# Design review: an antibody Fv against SpoVG

The binder covered a surface of the septation protein SpoVG, from Candidatus Omnitrophota, made up of a helix, nearby strands and their adjoining loops. Charged side chains lay around a small hydrophobic patch there. Every structure and binding effect described here was predicted by computation, and none was measured.

Target sequence: MSFEIKVNRIHRLDPQIRNIKAFADIEISGAILVKGLQVLDGRNGLFVSMPRQKGKDNKWYETVRTMTPEAKDKVMSVVLEAYEAKTSE

Starting Fv: VH: EVQLVQSGAEVKKPGSSVKVSCKASGYIFRYYPISWVRQAPGQGLEWMGEIVPQRGKTYYAQKFQGRVTITADESTSTAYMELSSLRSEDTAVYYCARSAPNDNYFPYWGQGTLVTVSS VL: NFMLTQPHSVSESPGKTVTISCTRSSGSFGDDPAQWYQQRPGSAPTTVIYRNTERASGVPDRFSGSIDSSSNSASLTISGLKTEDEADYYCQSYDSSLSAYVFGGGTKLTVL

Predicted starting complex, target first:
């Protein structure tokens, strides 16, 4: 059984302020909403970071992670295509 | 599924150049770096360099700086590696391999291209 | 820059456990994780372990990865050794200062 990933929301930030370009929320198979993904502009270009939470030790931990390269690719492509579609018109 | 399909084997003379292609499919080409890794007969894996297509940025191992040129064509989803001034010790299998912009490992590899340099 | 050093070969009997080491000459695997690849003769490498300890999709749980900061080393451990595990194994890490990938010299595993 395949799973489907769709962007629920993209909240774009002012690109002049940070290397964080946007926050994104995604739906998994119409059933699970994952909030707080980030579109980042790193050394090797745009990529997607999973939601993180600060632990009691003041370190950041992913609250959602992909367990396969295929799932990572799917999340990244869906979010980045949605992010760039509105800026490339 | 991700696939990396490389061009066929080549036989070259010393002093010439070779250009190996790597056609990618199953993902959005421009977002992912492609590296080139070679392996001489009976020897280990040796990273040569990579290209980040969305930025056109290239990185080269110091050993190959000045002899290797890595390029990418987004319209055909194809990366290329050109190695010039070939010597017999450049005889090797050349692999392309794909990573991700925030991961420093290779989940996907091409099938390899044998380049033989002999007189 | 740094080097990754592996033993040239290791051997062990079916059903037993083998550990392949990878020693980093400078820096740490805590900063730049170790990856492990398996390569059978005539084939491209395939990922076994990434990010020090994570098994790649489809890799049996008898394969495990670890690091040891005191010796600045990474280890690939294969338990319940099978004849199909006979292959070359490479560790790999990343040099962030040079934006370069570094492979170990490889280890030939023989299953007797």

Numbering is sequential along each chain. The site included the target's P69–E84 helix, its D41–V48 loop and flanking strands, and the stretch around its R65. Each round mutated the current lead, the best design up to that point.

## Round 1: heavy-chain N102D and light-chain E54Y

Heavy-chain N102, in CDR-H3, lay against target F47 and hydrogen-bonded to target K72. Light-chain E54, in CDR-L2, formed a salt bridge with target R65. The two mutations yielded a tighter predicted binder, which became the current lead.

Heavy-chain D102 kept the F47 contact and paired with target K72, while light-chain Y54 rested against target R65. Light-chain Y50 also gained a hydrogen bond to target R65, and light-chain R51 a salt bridge with target E62. Better charge matching or the richer light-chain interface could explain the gain.

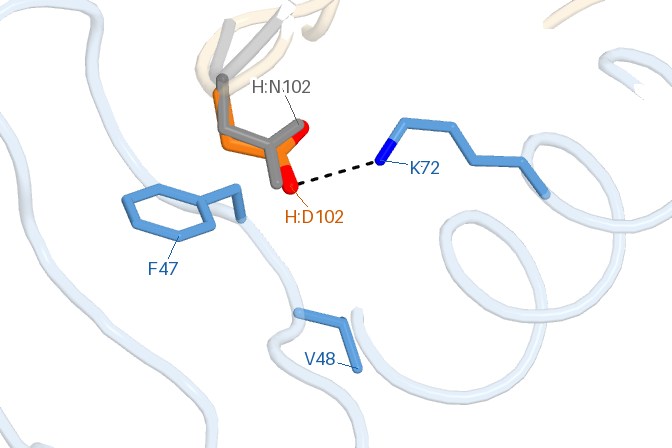
Heavy-chain N102D is shown with the old side chain gray, the new one orange and target F47, V48 and K72 blue. Here and below, any dashes link polar atoms that lie close in one sampled model; a bond that most other predictions lack is treated as absent in the text.

## Round 2: heavy-chain R55K/D103E/N104Y

R55, in CDR-H2, paired with target D41 and touched target G45. In CDR-H3, D103 paired with target K72, and N104 had no stable contact. The binder bearing these mutations was predicted to engage the target more tightly than the current lead, and replaced it.

Heavy-chain K55 kept the arginine's contacts, E103 touched target K72 without a salt bridge, and Y104 grazed target R43 and N44. Light-chain Y94 picked up a hydrogen bond to target R43. These contacts did not clearly explain the gain.

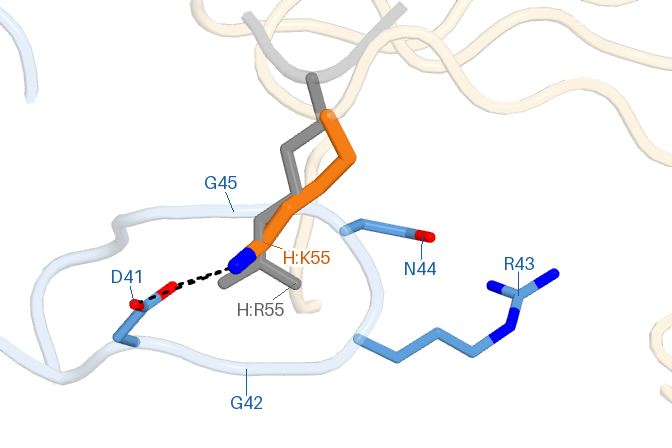
Heavy-chain R55K is shown with target D41 through G45.

## Round 3: heavy-chain R30Y/P101L

R30, in CDR-H1, formed a salt bridge with target E84, and P101, in CDR-H3, sat against target N44, F47 and M76. Swapping in tyrosine and leucine left a weaker predicted binder.

Heavy-chain Y30 found no steady partner, L101 lost target N44, and I28 lost target S77. The missing salt bridge and a poorer loop fit were both plausible causes.

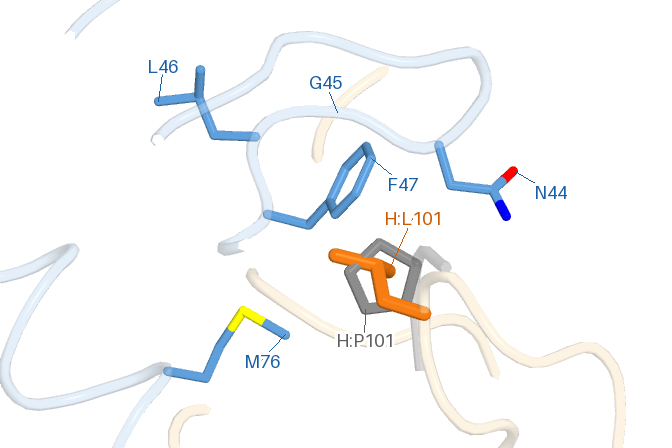
Heavy-chain P101L is shown with target N44, F47 and M76.

## Round 4: heavy-chain Y32F/D102Y/Y108M

Y32, in CDR-H1, touched target M76 and hydrogen-bonded to target D73. D102 paired with target K72, and Y108, in CDR-H3, rested on target P69. The mutations yielded a far looser binder in the model.

Heavy-chain F32 kept its packing but lacked the hydroxyl for the bond, Y102 traded its salt bridge for a bond to the target R43 backbone, and M108 left target P69. Heavy-chain E103 paired with target K72 instead, apparently without making up for the losses.

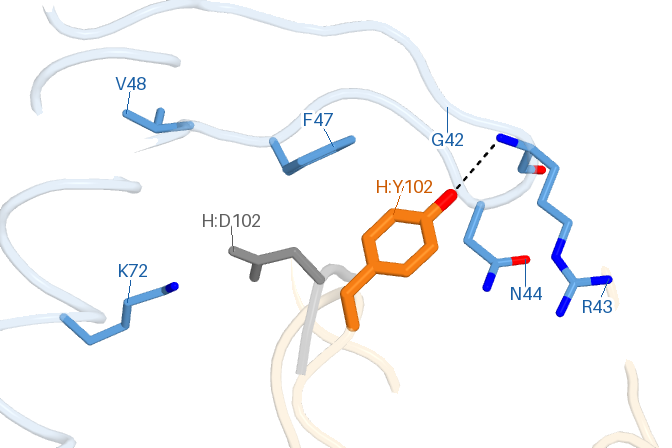
Heavy-chain D102Y is shown with target R43, F47 and K72.

## Round 5: heavy-chain K55R and light-chain Y54E

Both mutations restored starting residues. Heavy-chain K55 had paired with target D41, and light-chain Y54 had lain against target R65. This binder was predicted to engage the target less tightly than the current lead.

Heavy-chain R55 kept its bridge and added a bond to the target G42 backbone. Light-chain E54 paired with target R65, but light-chain Y50 lost its bond to that arginine, which may be better served by two tyrosines than by an opposite charge.

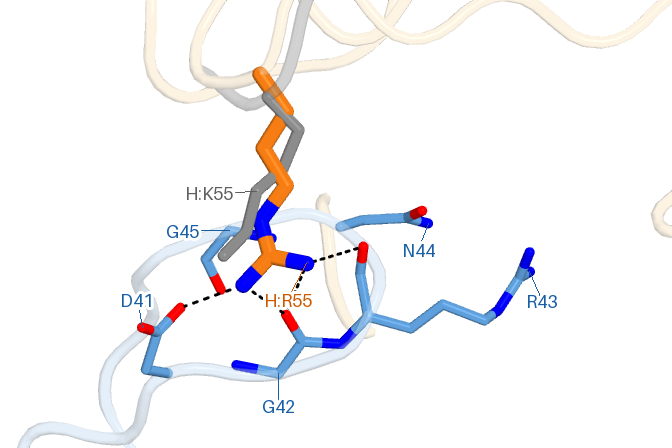
Heavy-chain K55R is shown with target D41 through G45.

## Round 6: heavy-chain E50L/P101T

E50, in CDR-H2, only brushed target N44, while P101 fitted against target N44, F47 and M76. Swapping in this pair weakened predicted binding.

Heavy-chain L50 made no stable contact, and heavy-chain T101 and Y31 both lost target M76. A polar, branched threonine probably covered the hydrophobic patch less well than proline.

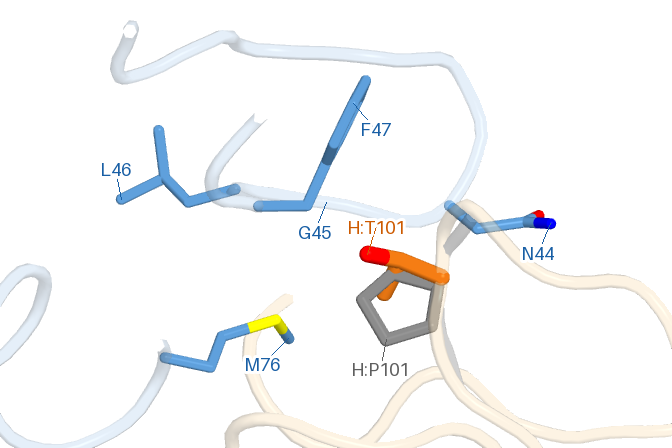
Heavy-chain P101T is shown with target N44, F47 and M76.

## Round 7: heavy-chain R98Y/A100D and light-chain Y50L

In CDR-H3, R98 formed a salt bridge with target D73, and A100 grazed target K72. Light-chain Y50, a framework residue, hydrogen-bonded to target R65. Together the mutations yielded a much looser predicted binder.

Heavy-chain Y98 and light-chain L50 lost those polar links. Heavy-chain D100 paired with target K72 while D102 ceased to, so the added acid seemed merely to relocate a bridge.

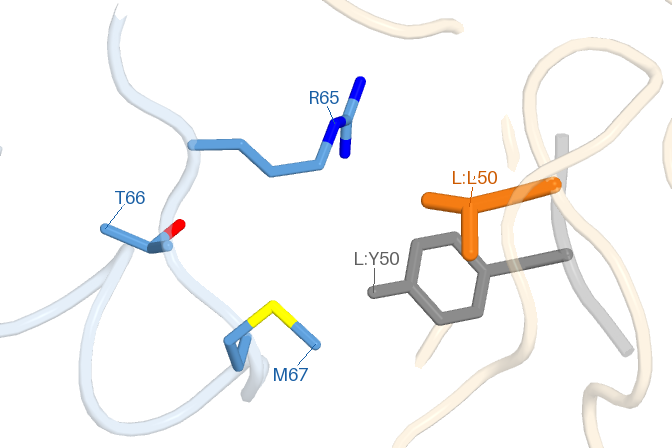
Light-chain Y50L is shown with target R65, T66 and M67.

## Round 8: heavy-chain Y104N and light-chain Y54E

Heavy-chain Y104 skimmed target R43 and N44, and light-chain Y54 rested on target R65. The binder bearing both reversions engaged the target less tightly than the current lead in the model.

Heavy-chain N104 had no steady contact, and light-chain E54 scarcely reached target R65. Light-chain Y50 and R51 lost their links to target R65 and E62, suggesting that light-chain Y54 helped position its neighbours.

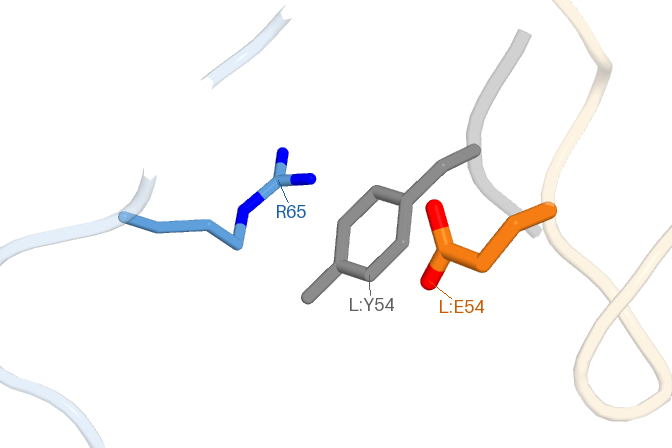
Light-chain Y54E is shown with target R65.

## Round 9: heavy-chain P101A and light-chain Y54T

The proline covered target N44, F47 and M76, and the tyrosine covered target R65. Swapping in smaller side chains left a far weaker predicted binder.

Heavy-chain A101 bonded to target N44 through its backbone but lost target F47. Light-chain T54 hardly met target R65, and light-chain Y50 again lost its bond. Reduced packing in both places was the likely cost.

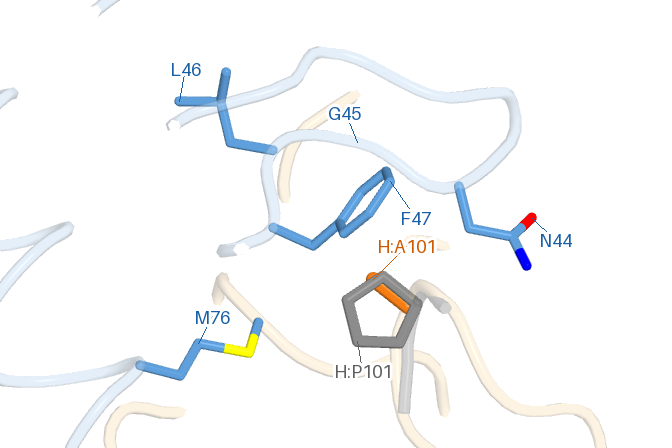
Heavy-chain P101A is shown with target N44, F47 and M76.

## Round 10: heavy-chain Y31F/E50L

Y31, in CDR-H1, lay across target M76, L80 and E84, hydrogen-bonding to the last, and E50 grazed target N44. The mutations yielded a binder predicted to be about equivalent to the current lead, which was retained.

Heavy-chain F31 still covered target L80 and E84, while L50 had no stable contact. Both the hydroxyl and the glutamate appeared dispensable, making P101T the likelier problem in round 6.

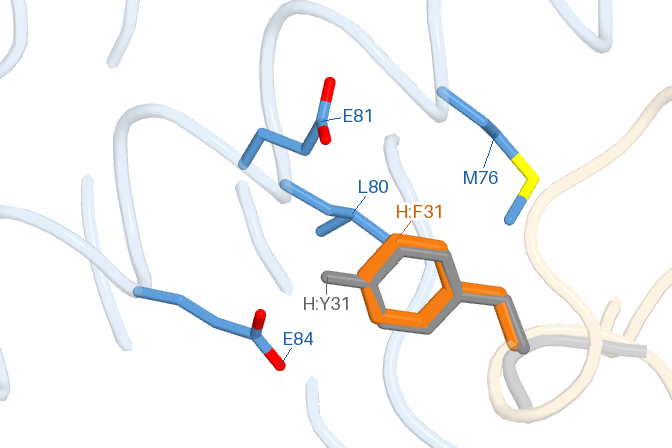
Heavy-chain Y31F is shown with target M76, L80, E81 and E84.

## Round 11: heavy-chain Y31H and light-chain R51Y

Heavy-chain Y31 lay along the target helix, and light-chain R51, in CDR-L2, paired with target E62. The binder bearing both mutations was computed to engage far less tightly than the current lead.

Heavy-chain H31 still touched target M76 and L80 and bonded to target E84, but light-chain Y51 had no steady partner. The lost salt bridge was a likely cause, though the smaller, more polar histidine may have contributed.

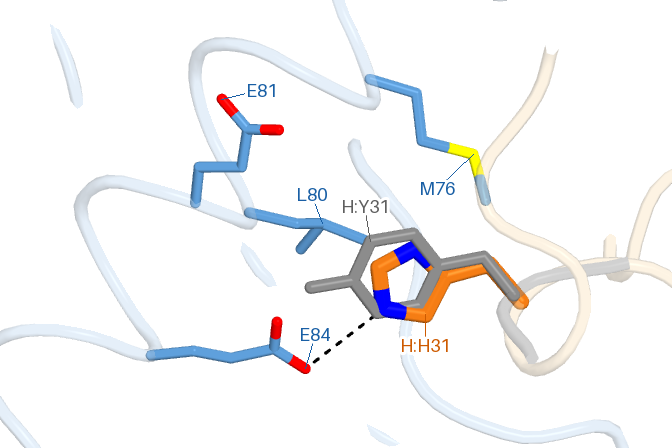
Heavy-chain Y31H is shown with target M76, L80, E81 and E84.

## Round 12: heavy-chain Q54F and light-chain S99W

Q54, in CDR-H2, touched target G45 and L46 and hydrogen-bonded to the latter's backbone. S99, in CDR-L3, brushed target R43. Swapping in the aromatics left a weaker binder in the model.

Heavy-chain F54 lay against target L46, and light-chain W99 against target R43. The added bulk apparently could not replace the backbone bond.

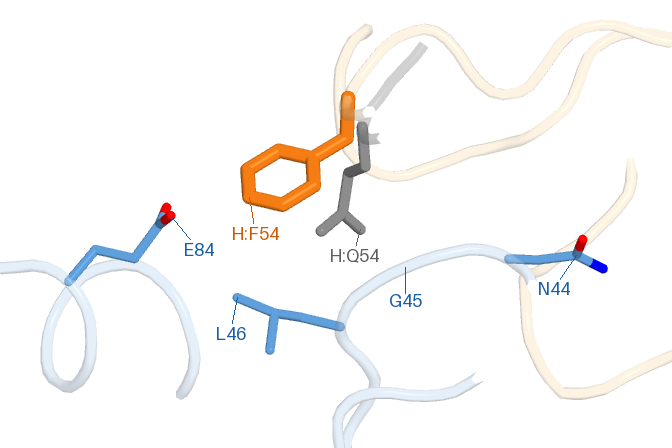
Heavy-chain Q54F is shown with target N44, G45, L46 and E84.

## Round 13: heavy-chain Y31R/Y59D/R98Y

Y31 covered the target helix, Y59 in CDR-H2 skimmed target R43 and N44, and R98 paired with target D73. These mutations yielded a far looser predicted binder.

Heavy-chain R31 gained a bridge to target E84 but lost target M76, and D59 only grazed target R43. The bridge to target D73 vanished, as did the hold of heavy-chain Q54 on target G45 and L46. These losses probably outweighed the new charge pair.

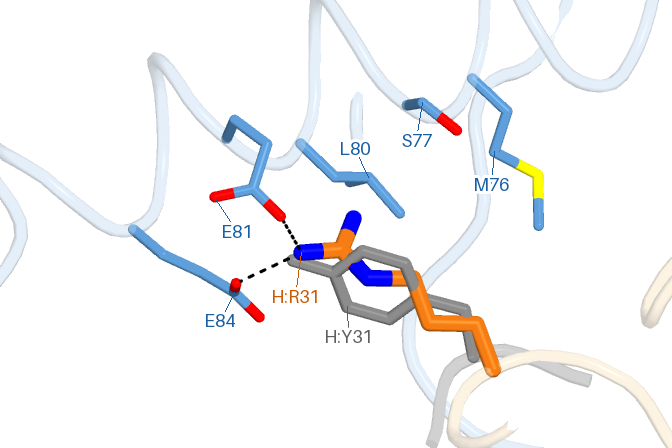
Heavy-chain Y31R is shown with target M76, L80 and E84.

## Round 14: heavy-chain Y31W/Y105R

Y31 touched target M76, L80 and E84, whereas Y105, in CDR-H3, had no stable contact. This binder was predicted to engage about as tightly as the current lead, and was not carried forward.

Heavy-chain W31 lost the hydrogen bond but kept the packing and reached target L46, while R105 remained unengaged. A large aromatic face seemed sufficient on this part of the helix.

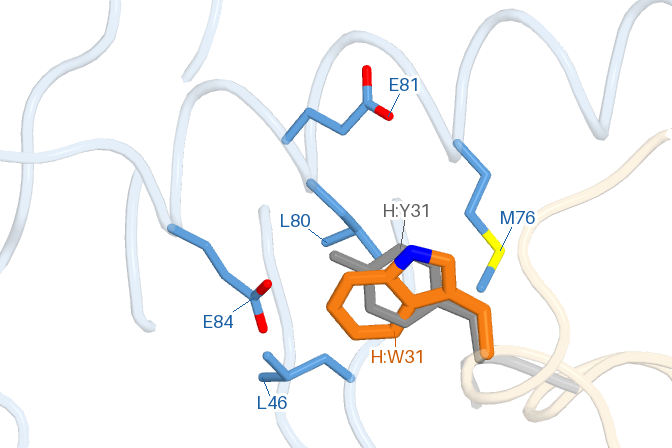
Heavy-chain Y31W is shown with target L46, M76, L80 and E84.

## Round 15: heavy-chain I28T/D102N/E103D

I28, in CDR-H1, rested on target S77 and E81. D102 paired with target K72, which E103 also touched. Swapping in the three mutations left a much weaker predicted binder.

Heavy-chain T28 exchanged packing for a hydrogen bond to target E81. The bridge to target K72 moved to heavy-chain D103, and that lysine now lay near the like-charged light-chain R51. The position of the acid may therefore matter, although the isoleucine was lost too.

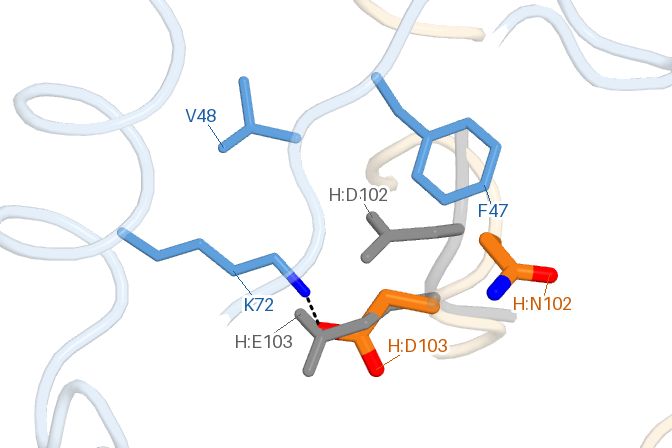
Heavy-chain D102N/E103D is shown with target F47, V48 and K72.

## Round 16: heavy-chain K55H/Y59L and light-chain Y50H

Heavy-chain K55 paired with target D41, heavy-chain Y59 brushed target R43 and N44, and light-chain Y50 bonded to target R65. The mutations yielded a looser binder in the model.

None of the replacements made more than a glancing contact. Histidine, shorter and mostly uncharged, probably could not sustain either polar link.

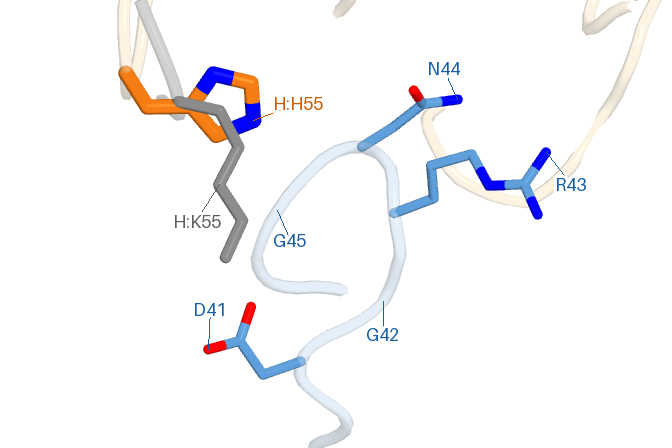
Heavy-chain K55H is shown with target D41 through G45.

## Round 17: heavy-chain R30K/P33Q

In CDR-H1, R30 paired with target E84 and P33 touched target N44. The binder bearing both mutations was predicted to engage more tightly than the current lead, and took its place.

Both new residues preserved those contacts. Heavy-chain K55 also settled against target R43 and N44, and heavy-chain A100 against target K72. A closer overall fit was the likely benefit, though neither mutation was tested alone.

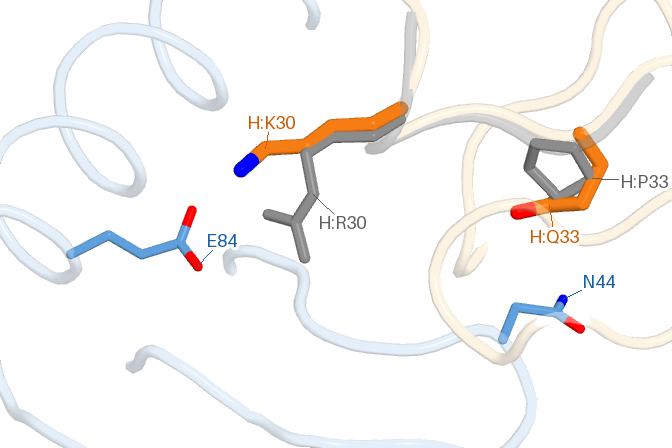
Heavy-chain R30K/P33Q is shown with target N44 and E84.

## Round 18: heavy-chain Q54S/R98N

Q54 held the backbone of target L46, and R98 paired with target D73. Swapping in shorter residues left a far weaker predicted binder.

Heavy-chain S54 bonded to the target N44 backbone instead, and N98 had no steady contact. Every variant lacking heavy-chain R98 fared far worse, suggesting an important bridge, although each carried other mutations.

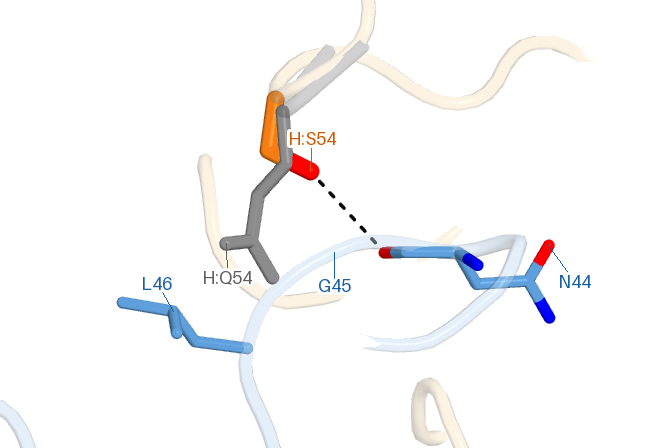
Heavy-chain Q54S is shown with target N44, G45 and L46.

## Heavy-chain R30K/P33Q/R55K/N102D/D103E/N104Y and light-chain E54Y

The best design combined the mutations of rounds 1, 2 and 17. It was predicted to bind far better than the starting Fv, with a confidently modelled interface.

Final Fv: VH: EVQLVQSGAEVKKPGSSVKVSCKASGYIFKYYQISWVRQAPGQGLEWMGEIVPQKGKTYYAQKFQGRVTITADESTSTAYMELSSLRSEDTAVYYCARSAPDEYYFPYWGQGTLVTVSS VL: NFMLTQPHSVSESPGKTVTISCTRSSGSFGDDPAQWYQQRPGSAPTTVIYRNTYRASGVPDRFSGSIDSSSNSASLTISGLKTEDEADYYCQSYDSSLSAYVFGGGTKLTVL

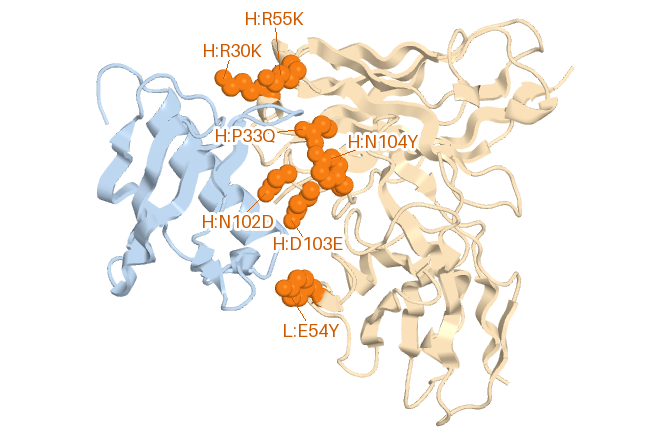
The final complex is shown with the target pale blue, the binder pale orange and side chains that differ from the start as orange spheres.

## What this target wants from a binder

Mutations always came in groups, so preferences at single positions are inferences. The predictions favored basic residues at heavy-chain 98, 55 and 30, facing target D73, D41 and E84 respectively, and at light-chain 51, facing target E62. They also favored aspartate at heavy-chain 102 for target K72.

Between these charges, the preferred residues were proline at heavy-chain 101 on target F47 and M76, a large aromatic at heavy-chain 31 on target L80, and glutamine at heavy-chain 54 for the target L46 backbone. Tyrosines suited heavy-chain 32, beside target D73, and light-chain 50 and 54, beside target R65.

The predictions argued against trading the favored salt bridges or the backbone bond for aromatic bulk, and against shrinking side chains that covered target F47 or R65. They also discouraged adding a charge pair that displaced existing packing or hydrogen bonds.